# An antibody Fv against a Rhodospirillales membrane protein

The surface this antibody covers is a patch of strands carrying nonpolar and aromatic side chains, bordered by a short helical stretch, an acidic loop and the helix near the target's C-terminus. The target is a membrane protein from Rhodospirillales, and the sequence may represent just one domain of it.

Target sequence: MQWTWDDTKDRRNRAKHGLPLSMGEVGLNDPLAISVPDPHPDGDRWISICAVGGRTVVVVHTWPDDGDREEAVGRIISVRPATSHERKRYEDGG

Starting Fv: VH: EVQLQESGPGLVKPSQSLSLTCTVTGYSITSRYMYNWLRQLPGNKLEWMGYILYNGYTRYNPSLKRRISITRDTSKNQFFLQLNSVTTEDTATYYCAREGAAYNAGPPYWGQGTSVTVSS VL: DIQMTQTTSSLSASLGDRVTISCRASQDIDNYVNWYQQKPDGTVKLLIYYTYFLFSGVPSRFSGSGSGTDYSLTISNLDQDDIATYFCQQNYRRLWTFGGGTKLEIK

Structure prediction before any mutation:
Amino acid sequence: MQWTWDDTKDRRNRAKHGLPLSMGEVGLNDPLAISVPDPHPDGDRWISICAVGGRTVVVVHTWPDDGDREEAVGRIISVRPATSHERKRYEDGG
Amino acid sequence: EVQLQESGPGLVKPSQSLSLTCTVTGYSITSRYMYNWLRQLPGNKLEWMGYILYNGYTRYNPSLKRRISITRDTSKNQFFLQLNSVTTEDTATYYCAREGAAYNAGPPYWGQGTSVTVSS
Amino acid sequence: DIQMTQTTSSLSASLGDRVTISCRASQDIDNYVNWYQQKPDGTVKLLIYYTYFLFSGVPSRFSGSGSGTDYSLTISNLDQDDIATYFCQQNYRRLWTFGGGTKLEIK
């Protein structure tokens, strides 16, 4: 799985949340990440609660169903700090 | 098409080690996924044993932690189960499995399973 | 550990029937429930994840529901291919645990 993102969305995410979308790639490599499907008209969107350094972040991303292929590409849509409730969920996973 | 296939001895003596291989075809095990071992004990008792991630990080079921090791050889596209000091209670069908899109999507791709009997 | 209980160990039903298989968790698991089908030859497939999302290629006659501690799998219009054992699984904790299975037979 390779991760990519839109440069315009990266600039927007930095302006809105103070975080680069590239941080989402680091977060999605967290072996303890918790992911749920994000109901969306286009499908295959996910919300992942991840640890990056000492921080907990929430990454909205795609996850193609045919990600069985080595060349599968996922897209990072947004990265933001986790709320206290979301951080609690991450920690409670064990 | 993703395929996983278990292989190894079907009979192991008590106190010895059980060693199984999962051979993966159709994609690389360095792809961002969780690569699992599970077993089905008598009475339909499915038990998750542990995983190795695409980056080599492992996690094991605490009930097996002192006896289990999961490793891989990325050049052969294989990952391995070793279970030490087996007893007759380790008689089961063993499965390897790969997760879907995320950790919480469960493993949609399972091998055929391989039967292992632990007997003197 | 979170225990998953399937109190019905076997069901017998007719072709075309609608059946519901129940699963109870020992604590609230916030919809982190998957369902698996194990065919008589031992082949295992994921049917449903996160309570109600169908895995790719699974027929829409399979559906899931529930919340809190109580979850169920419904199979409509039973087909001969549905002869299998069905397992629920929680992934609320990273230590996955499974129900004891419900064997479905066609009479």

All structures and binding effects described here are computed, and none is measured in a laboratory. HC and LC mark the antibody's heavy and light chains, each numbered sequentially as shown.

## The LC loops over the target strand

The first candidate carries LC p.Tyr32Lys, in CDR-L1. All told, this variant is predicted to bind the target far more weakly than the starting design. The tyrosine lies against target Ile34, Val36 and Arg89, while the lysine variant has no reliable modelled pose. Lysine probably covers the two nonpolar side chains poorly and brings a positive charge close to the arginine. The starting design remains the current lead.

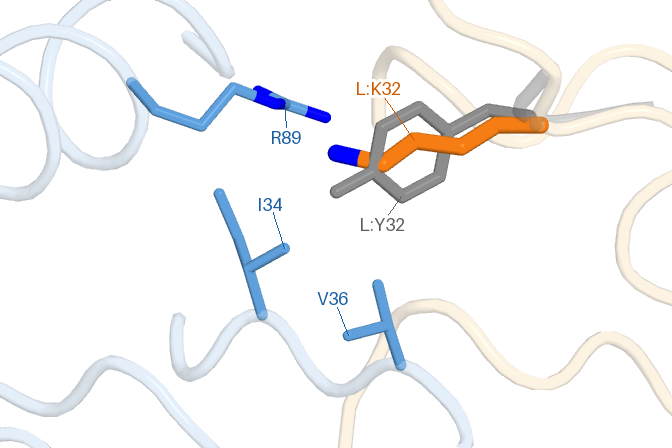
LC p.Tyr32Lys laid onto the earlier pose by target Ile34, Val36 and Arg89, with the old side chain gray, the new one orange and target residues blue. In every panel, a dashed line is a polar contact in that particular model; the text goes by what most predictions agree on, which may be fewer bonds.

The next candidate pairs LC p.Phe53Ile with LC p.Ser56Ile, both in CDR-L2. Our model estimates that the pair greatly diminishes binding, and neither is kept. LC Phe53 rests on target Pro37, whereas LC Ser56 has no lasting contact. The variant cannot be placed with confidence. Losing a ring against proline may matter, but either replacement could be responsible.

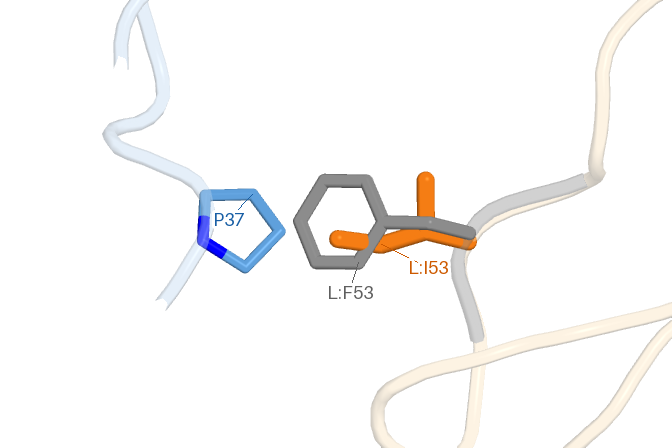
LC p.Phe53Ile superimposed on the earlier pose beside target Pro37.

## CDR-H3 at the centre of the site

HC p.Tyr103Ile puts a branched aliphatic side chain into CDR-H3. Binding-wise, the variant is predicted to be severely impaired, so the tyrosine stays. Its ring sits against target Pro31 and Ala33, and with isoleucine no dependable arrangement emerges. The shorter side chain may lack the reach or the polar tip this position needs.

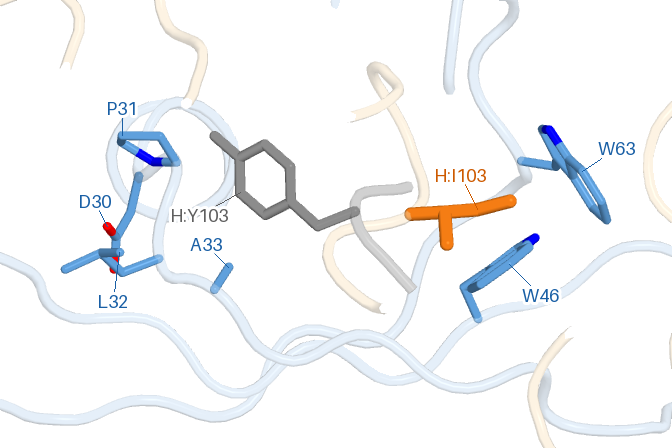
HC p.Tyr103Ile with target Pro31, Ala33, Trp46 and Trp63.

One position earlier comes HC p.Ala102Pro. All told, this variant is expected to bind the target more strongly. Alanine touches only target Trp46, while proline reaches Ser35, Trp46, His61 and Trp63. Its ring plausibly fills this aromatic recess better and stiffens the loop.

Nearby, HC Tyr103 gains packing and a backbone hydrogen bond at target Leu28. HC Arg32 leaves target Leu28 and Trp63 to bond with Asn29, and HC Asn104 loses its bond to the backbone of target Ser35. This candidate becomes the current lead.

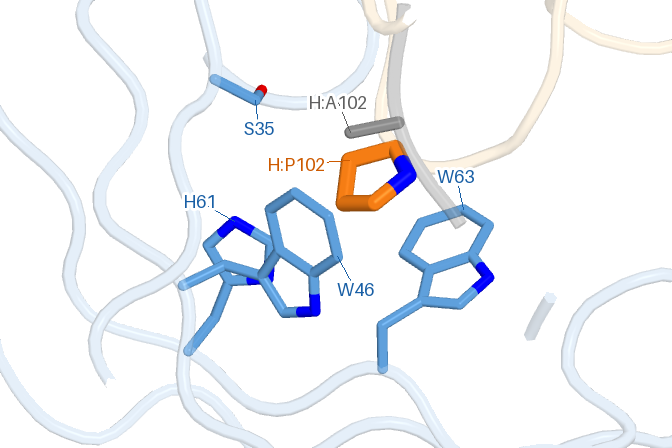
HC p.Ala102Pro among target Ser35, Trp46, His61 and Trp63.

HC p.Tyr103Phe and HC p.Asn104Thr are then made together. Our model estimates that they sharply diminish binding, and both are dropped. In the current lead, HC Tyr103 contacts target Leu28 and Ala33 and bonds to the Leu28 backbone, while HC Asn104 only grazes Ala33 and Ile34. The variant yields no trustworthy pose. Phenylalanine lacks the hydroxyl and threonine's branching could distort the loop, but the two effects cannot be separated.

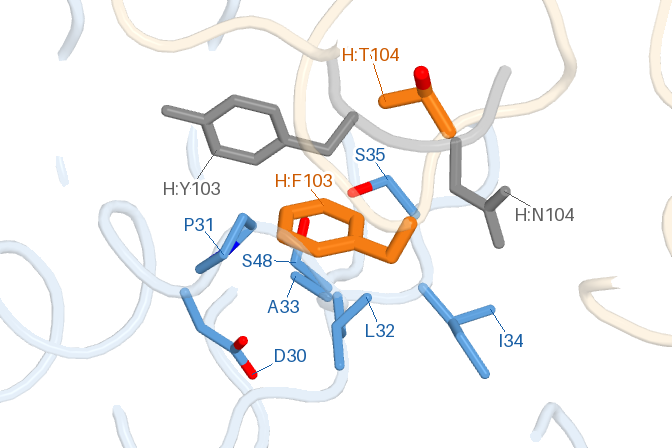
HC p.Tyr103Phe and HC p.Asn104Thr overlaid on the earlier pose along target Asp30 to Ser35.

## The rim and the aromatic recess

In CDR-L3, the next replacement is LC p.Arg93Pro. Binding-wise, the variant is modelled as impaired, and it is set aside. Arginine bonds to the backbone of target Asp92 and touches Gly93; proline touches both without that bond. Neighbouring LC Arg94 also loses its backbone-to-backbone bond with target Gly93, although HC Asn104 gains a bond to the target Ala33 backbone. Proline may restrict a loop that has to align with the target's main chain.

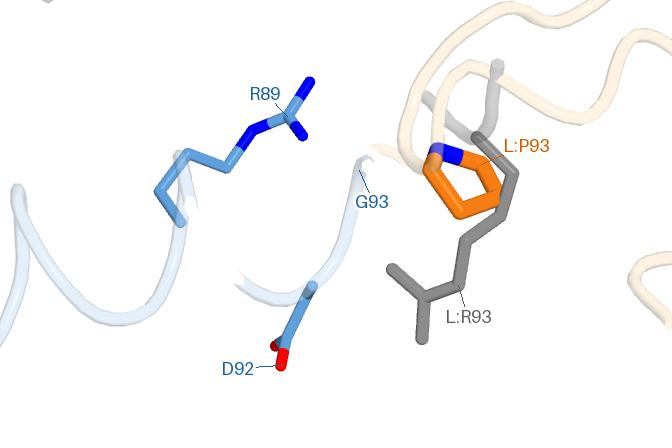
LC p.Arg93Pro near target Arg89, Asp92 and Gly93.

HC p.Arg32Ala shortens a CDR-H1 side chain. All told, the variant is predicted to bind about as strongly as the current lead, which is retained. Arginine's hydrogen bond and packing with target Asn29 vanish, and alanine finds no steady partner. Among other shifts, HC Tyr27 moves from target Asp68 to Glu70, HC Ser31 bonds to Glu70, and LC Arg94 loses a bond to target Gly93. The arginine's contact appears dispensable, or is offset by these adjustments.

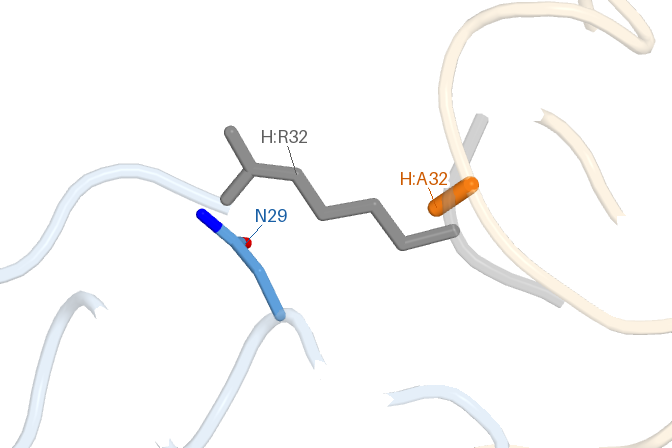
HC p.Arg32Ala beside target Asn29.

Back in the recess, the candidate is HC p.Pro102Asp. Our model estimates a large loss of binding. Proline nestles among target Ser35, Trp46, His61 and Trp63, whereas the aspartate variant has no convincing placement. Burying a carboxylate beside two tryptophans probably costs too much lost hydration, and the loop also gives up proline's rigidity. Proline stays.

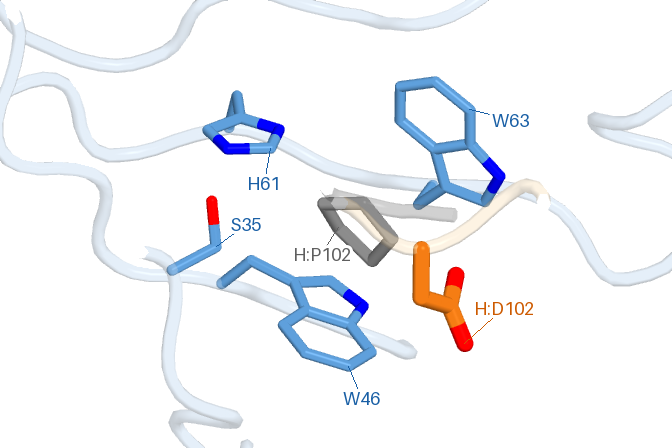
HC p.Pro102Asp set onto the earlier pose with target Ser35, Trp46, His61 and Trp63.

LC p.Phe53Leu exchanges a ring for an aliphatic side chain. Binding-wise, the variant is predicted to be essentially unchanged, and it is not adopted. Phenylalanine covers target Pro37 and Pro39, while leucine meets Trp46 instead. HC contacts shift both ways: Tyr103 gains target Trp63, for example, and HC Tyr54 loses its bond to the target Asn29 backbone. One nonpolar contact seems able to substitute for another, so ring loss alone is unlikely to explain the earlier isoleucine pair.

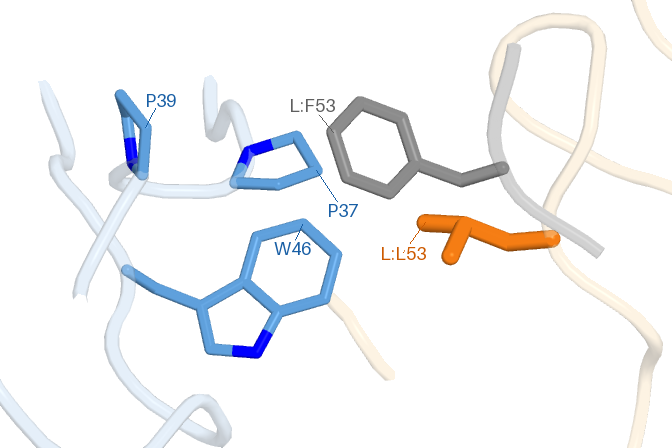
LC p.Phe53Leu with target Pro37, Pro39 and Trp46.

## The HC loops around target Pro31

HC p.Tyr103Gly removes a side chain altogether. All told, the variant is expected to bind far more weakly, and it is discarded. Tyrosine's contacts with target Leu28 and Ala33 give way to a complex that cannot be modelled confidently. Glycine likely leaves a gap and loosens CDR-H3.

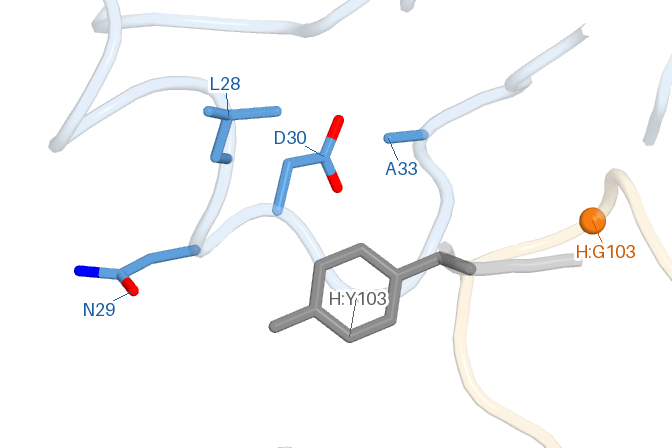
HC p.Tyr103Gly overlaid on the earlier pose near target Leu28, Asn29, Asp30 and Ala33.

Another candidate combines HC p.Leu53Arg, in CDR-H2, with HC p.Tyr109Glu, in CDR-H3. Our model estimates that they greatly diminish binding, so the current lead stands. The leucine rests on target Pro31, and the tyrosine both touches and hydrogen-bonds to target Asp68. No reliable pose shows the new contacts. Glutamate could repel Asp68, and arginine could be a poor cover for Pro31, but neither is tested alone.

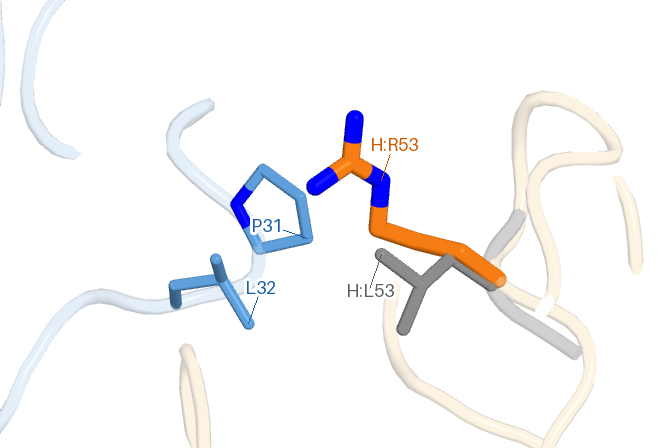
HC p.Leu53Arg superimposed on the earlier pose by target Pro31 and Leu32.

HC p.Tyr27Arg, in CDR-H1, comes with HC p.Tyr103Asp. Binding-wise, the variant is predicted to be heavily impaired, and neither replacement goes forward. HC Tyr27 lies against target Asp68, and HC Tyr103 engages target Leu28 and Ala33. With both changed, the antibody's position is uncertain. A short, charged aspartate seems ill suited to those nonpolar neighbours, though the arginine may contribute.

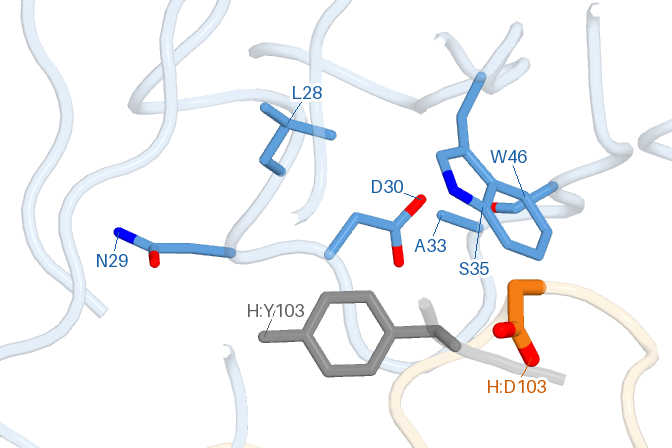
HC p.Tyr103Asp laid onto the earlier pose with target Leu28, Asp30, Ala33 and Trp46.

HC p.Leu53Tyr brings a ring into CDR-H2. All told, the variant is computed to bind the target more strongly. Leucine touches only target Pro31, while tyrosine spans Asp30 and Pro31, and HC Tyr57 now meets Pro31 too. At target Asn29, HC Tyr54 switches its hydrogen bond from backbone to side chain, and HC Arg32 departs for target Trp63. Broader aromatic cover of the proline is a plausible source of the gain. This candidate becomes the current lead.

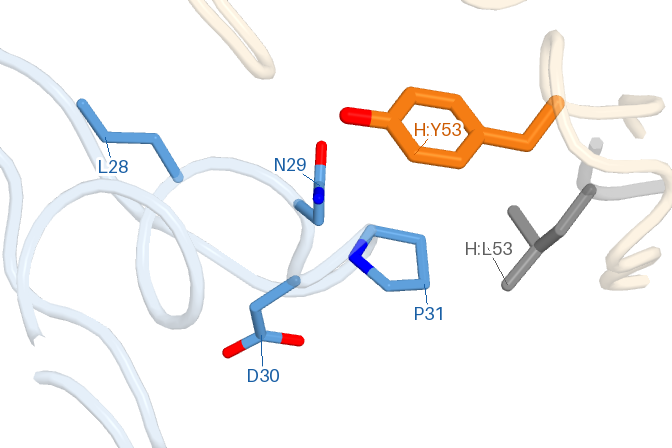
HC p.Leu53Tyr alongside target Leu28, Asn29, Asp30 and Pro31.

On that background comes HC p.Tyr103Arg. Our model estimates that it leaves binding about the same, and tyrosine is retained. In this lead the tyrosine only brushes target Ser35. Arginine lies along target Pro31 and Ala33, bonds to the Asp30 backbone, and pairs its own backbone with that of Ser35. HC Arg32 and HC Tyr53 also pick up target Asn29. Unlike the other residues tried here, arginine shares tyrosine's combination of length and a hydrogen-bond donor. That may explain the tolerance, although the background also differs.

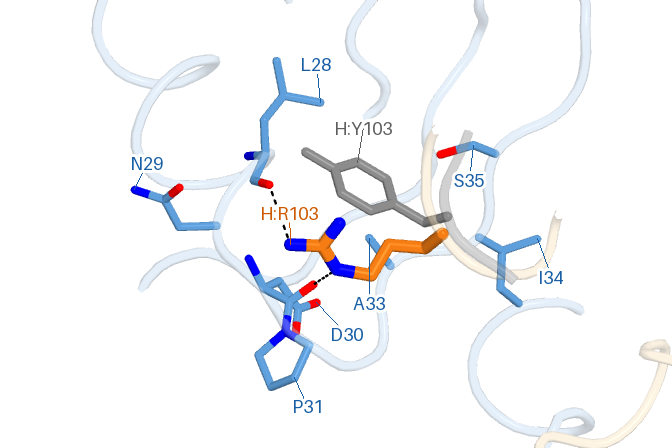
HC p.Tyr103Arg along target Leu28 to Ser35.

## The acidic loop and CDR-L2

HC p.Tyr33Met is made together with LC p.Phe55Lys. Binding-wise, the variant is predicted to be improved. Methionine keeps the tyrosine's contact with target Trp63. LC Phe55 has no steady partner, whereas lysine forms a salt bridge with target Asp68. HC Arg32 and HC Tyr53 also gain hydrogen bonds at target Asn29. The new charge pair is an attractive explanation, but neither replacement is isolated. Both enter the current lead.

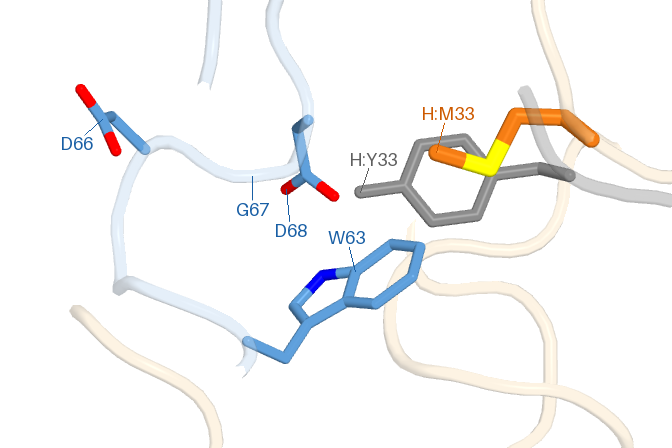
HC p.Tyr33Met with target Trp63, Asp66, Gly67 and Asp68.

LC p.Tyr50Leu alters CDR-L2 where it crosses the target strand. All told, the variant is predicted to bind more weakly, and it is not kept. Tyrosine covers target Val36 and Pro37, but leucine reaches only Val36. The LC Lys55 salt bridge disappears, as do bonds from HC Arg98 and HC Tyr51 to the target backbone at Asp68 and Pro31. New contacts between LC Tyr92 and target Asp92 apparently do not compensate. The ring may help seat the whole Fv.

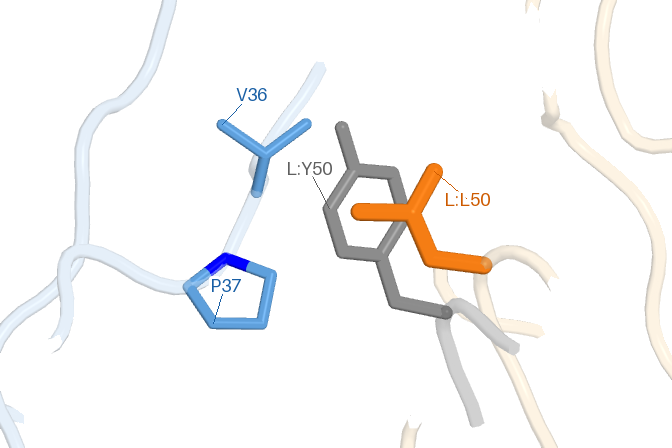
LC p.Tyr50Leu beside target Val36 and Pro37.

## The interface as a whole

The best design carries HC p.Tyr33Met, HC p.Leu53Tyr, HC p.Ala102Pro and LC p.Phe55Lys. It is predicted to bind far more strongly than the starting Fv, with a confidently modelled interface.

Final Fv: VH: EVQLQESGPGLVKPSQSLSLTCTVTGYSITSRMMYNWLRQLPGNKLEWMGYIYYNGYTRYNPSLKRRISITRDTSKNQFFLQLNSVTTEDTATYYCAREGAPYNAGPPYWGQGTSVTVSS VL: DIQMTQTTSSLSASLGDRVTISCRASQDIDNYVNWYQQKPDGTVKLLIYYTYFLKSGVPSRFSGSGSGTDYSLTISNLDQDDIATYFCQQNYRRLWTFGGGTKLEIK

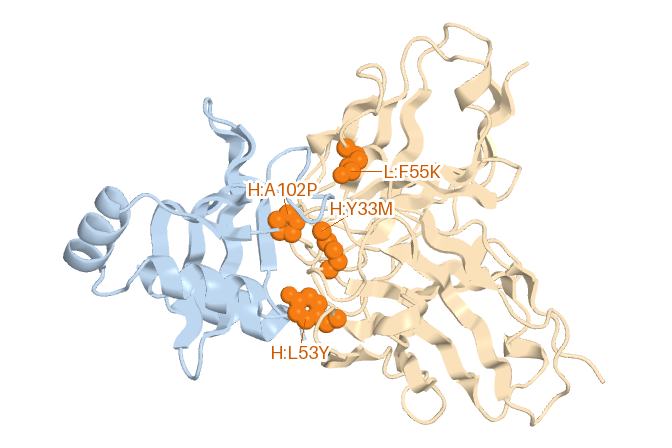
The final complex, with the target pale blue, the antibody pale orange and side chains that differ from the start as orange spheres.

The predictions favor a compact, nonpolar proline at HC 102 against target Trp46, His61 and Trp63. Around it they favor tyrosines: HC 53 over target Pro31, LC 32 over target Ile34 and Val36, and LC 50 over target Val36 and Pro37. HC 103 appears to need a long side chain with a hydrogen-bond donor, either tyrosine or arginine. At target Asp68, the favored design offers positive or hydrogen-bonding partners in HC Arg98, HC Tyr109 and LC Lys55, though their separate contributions are untested.

There is room for alanine at HC 32 and leucine at LC 53. The predictions argue against aspartate in the aromatic recess, lysine at LC 32, short side chains at HC 103, leucine at LC 50, and proline at LC 93, where CDR-L3 bonds to the target backbone.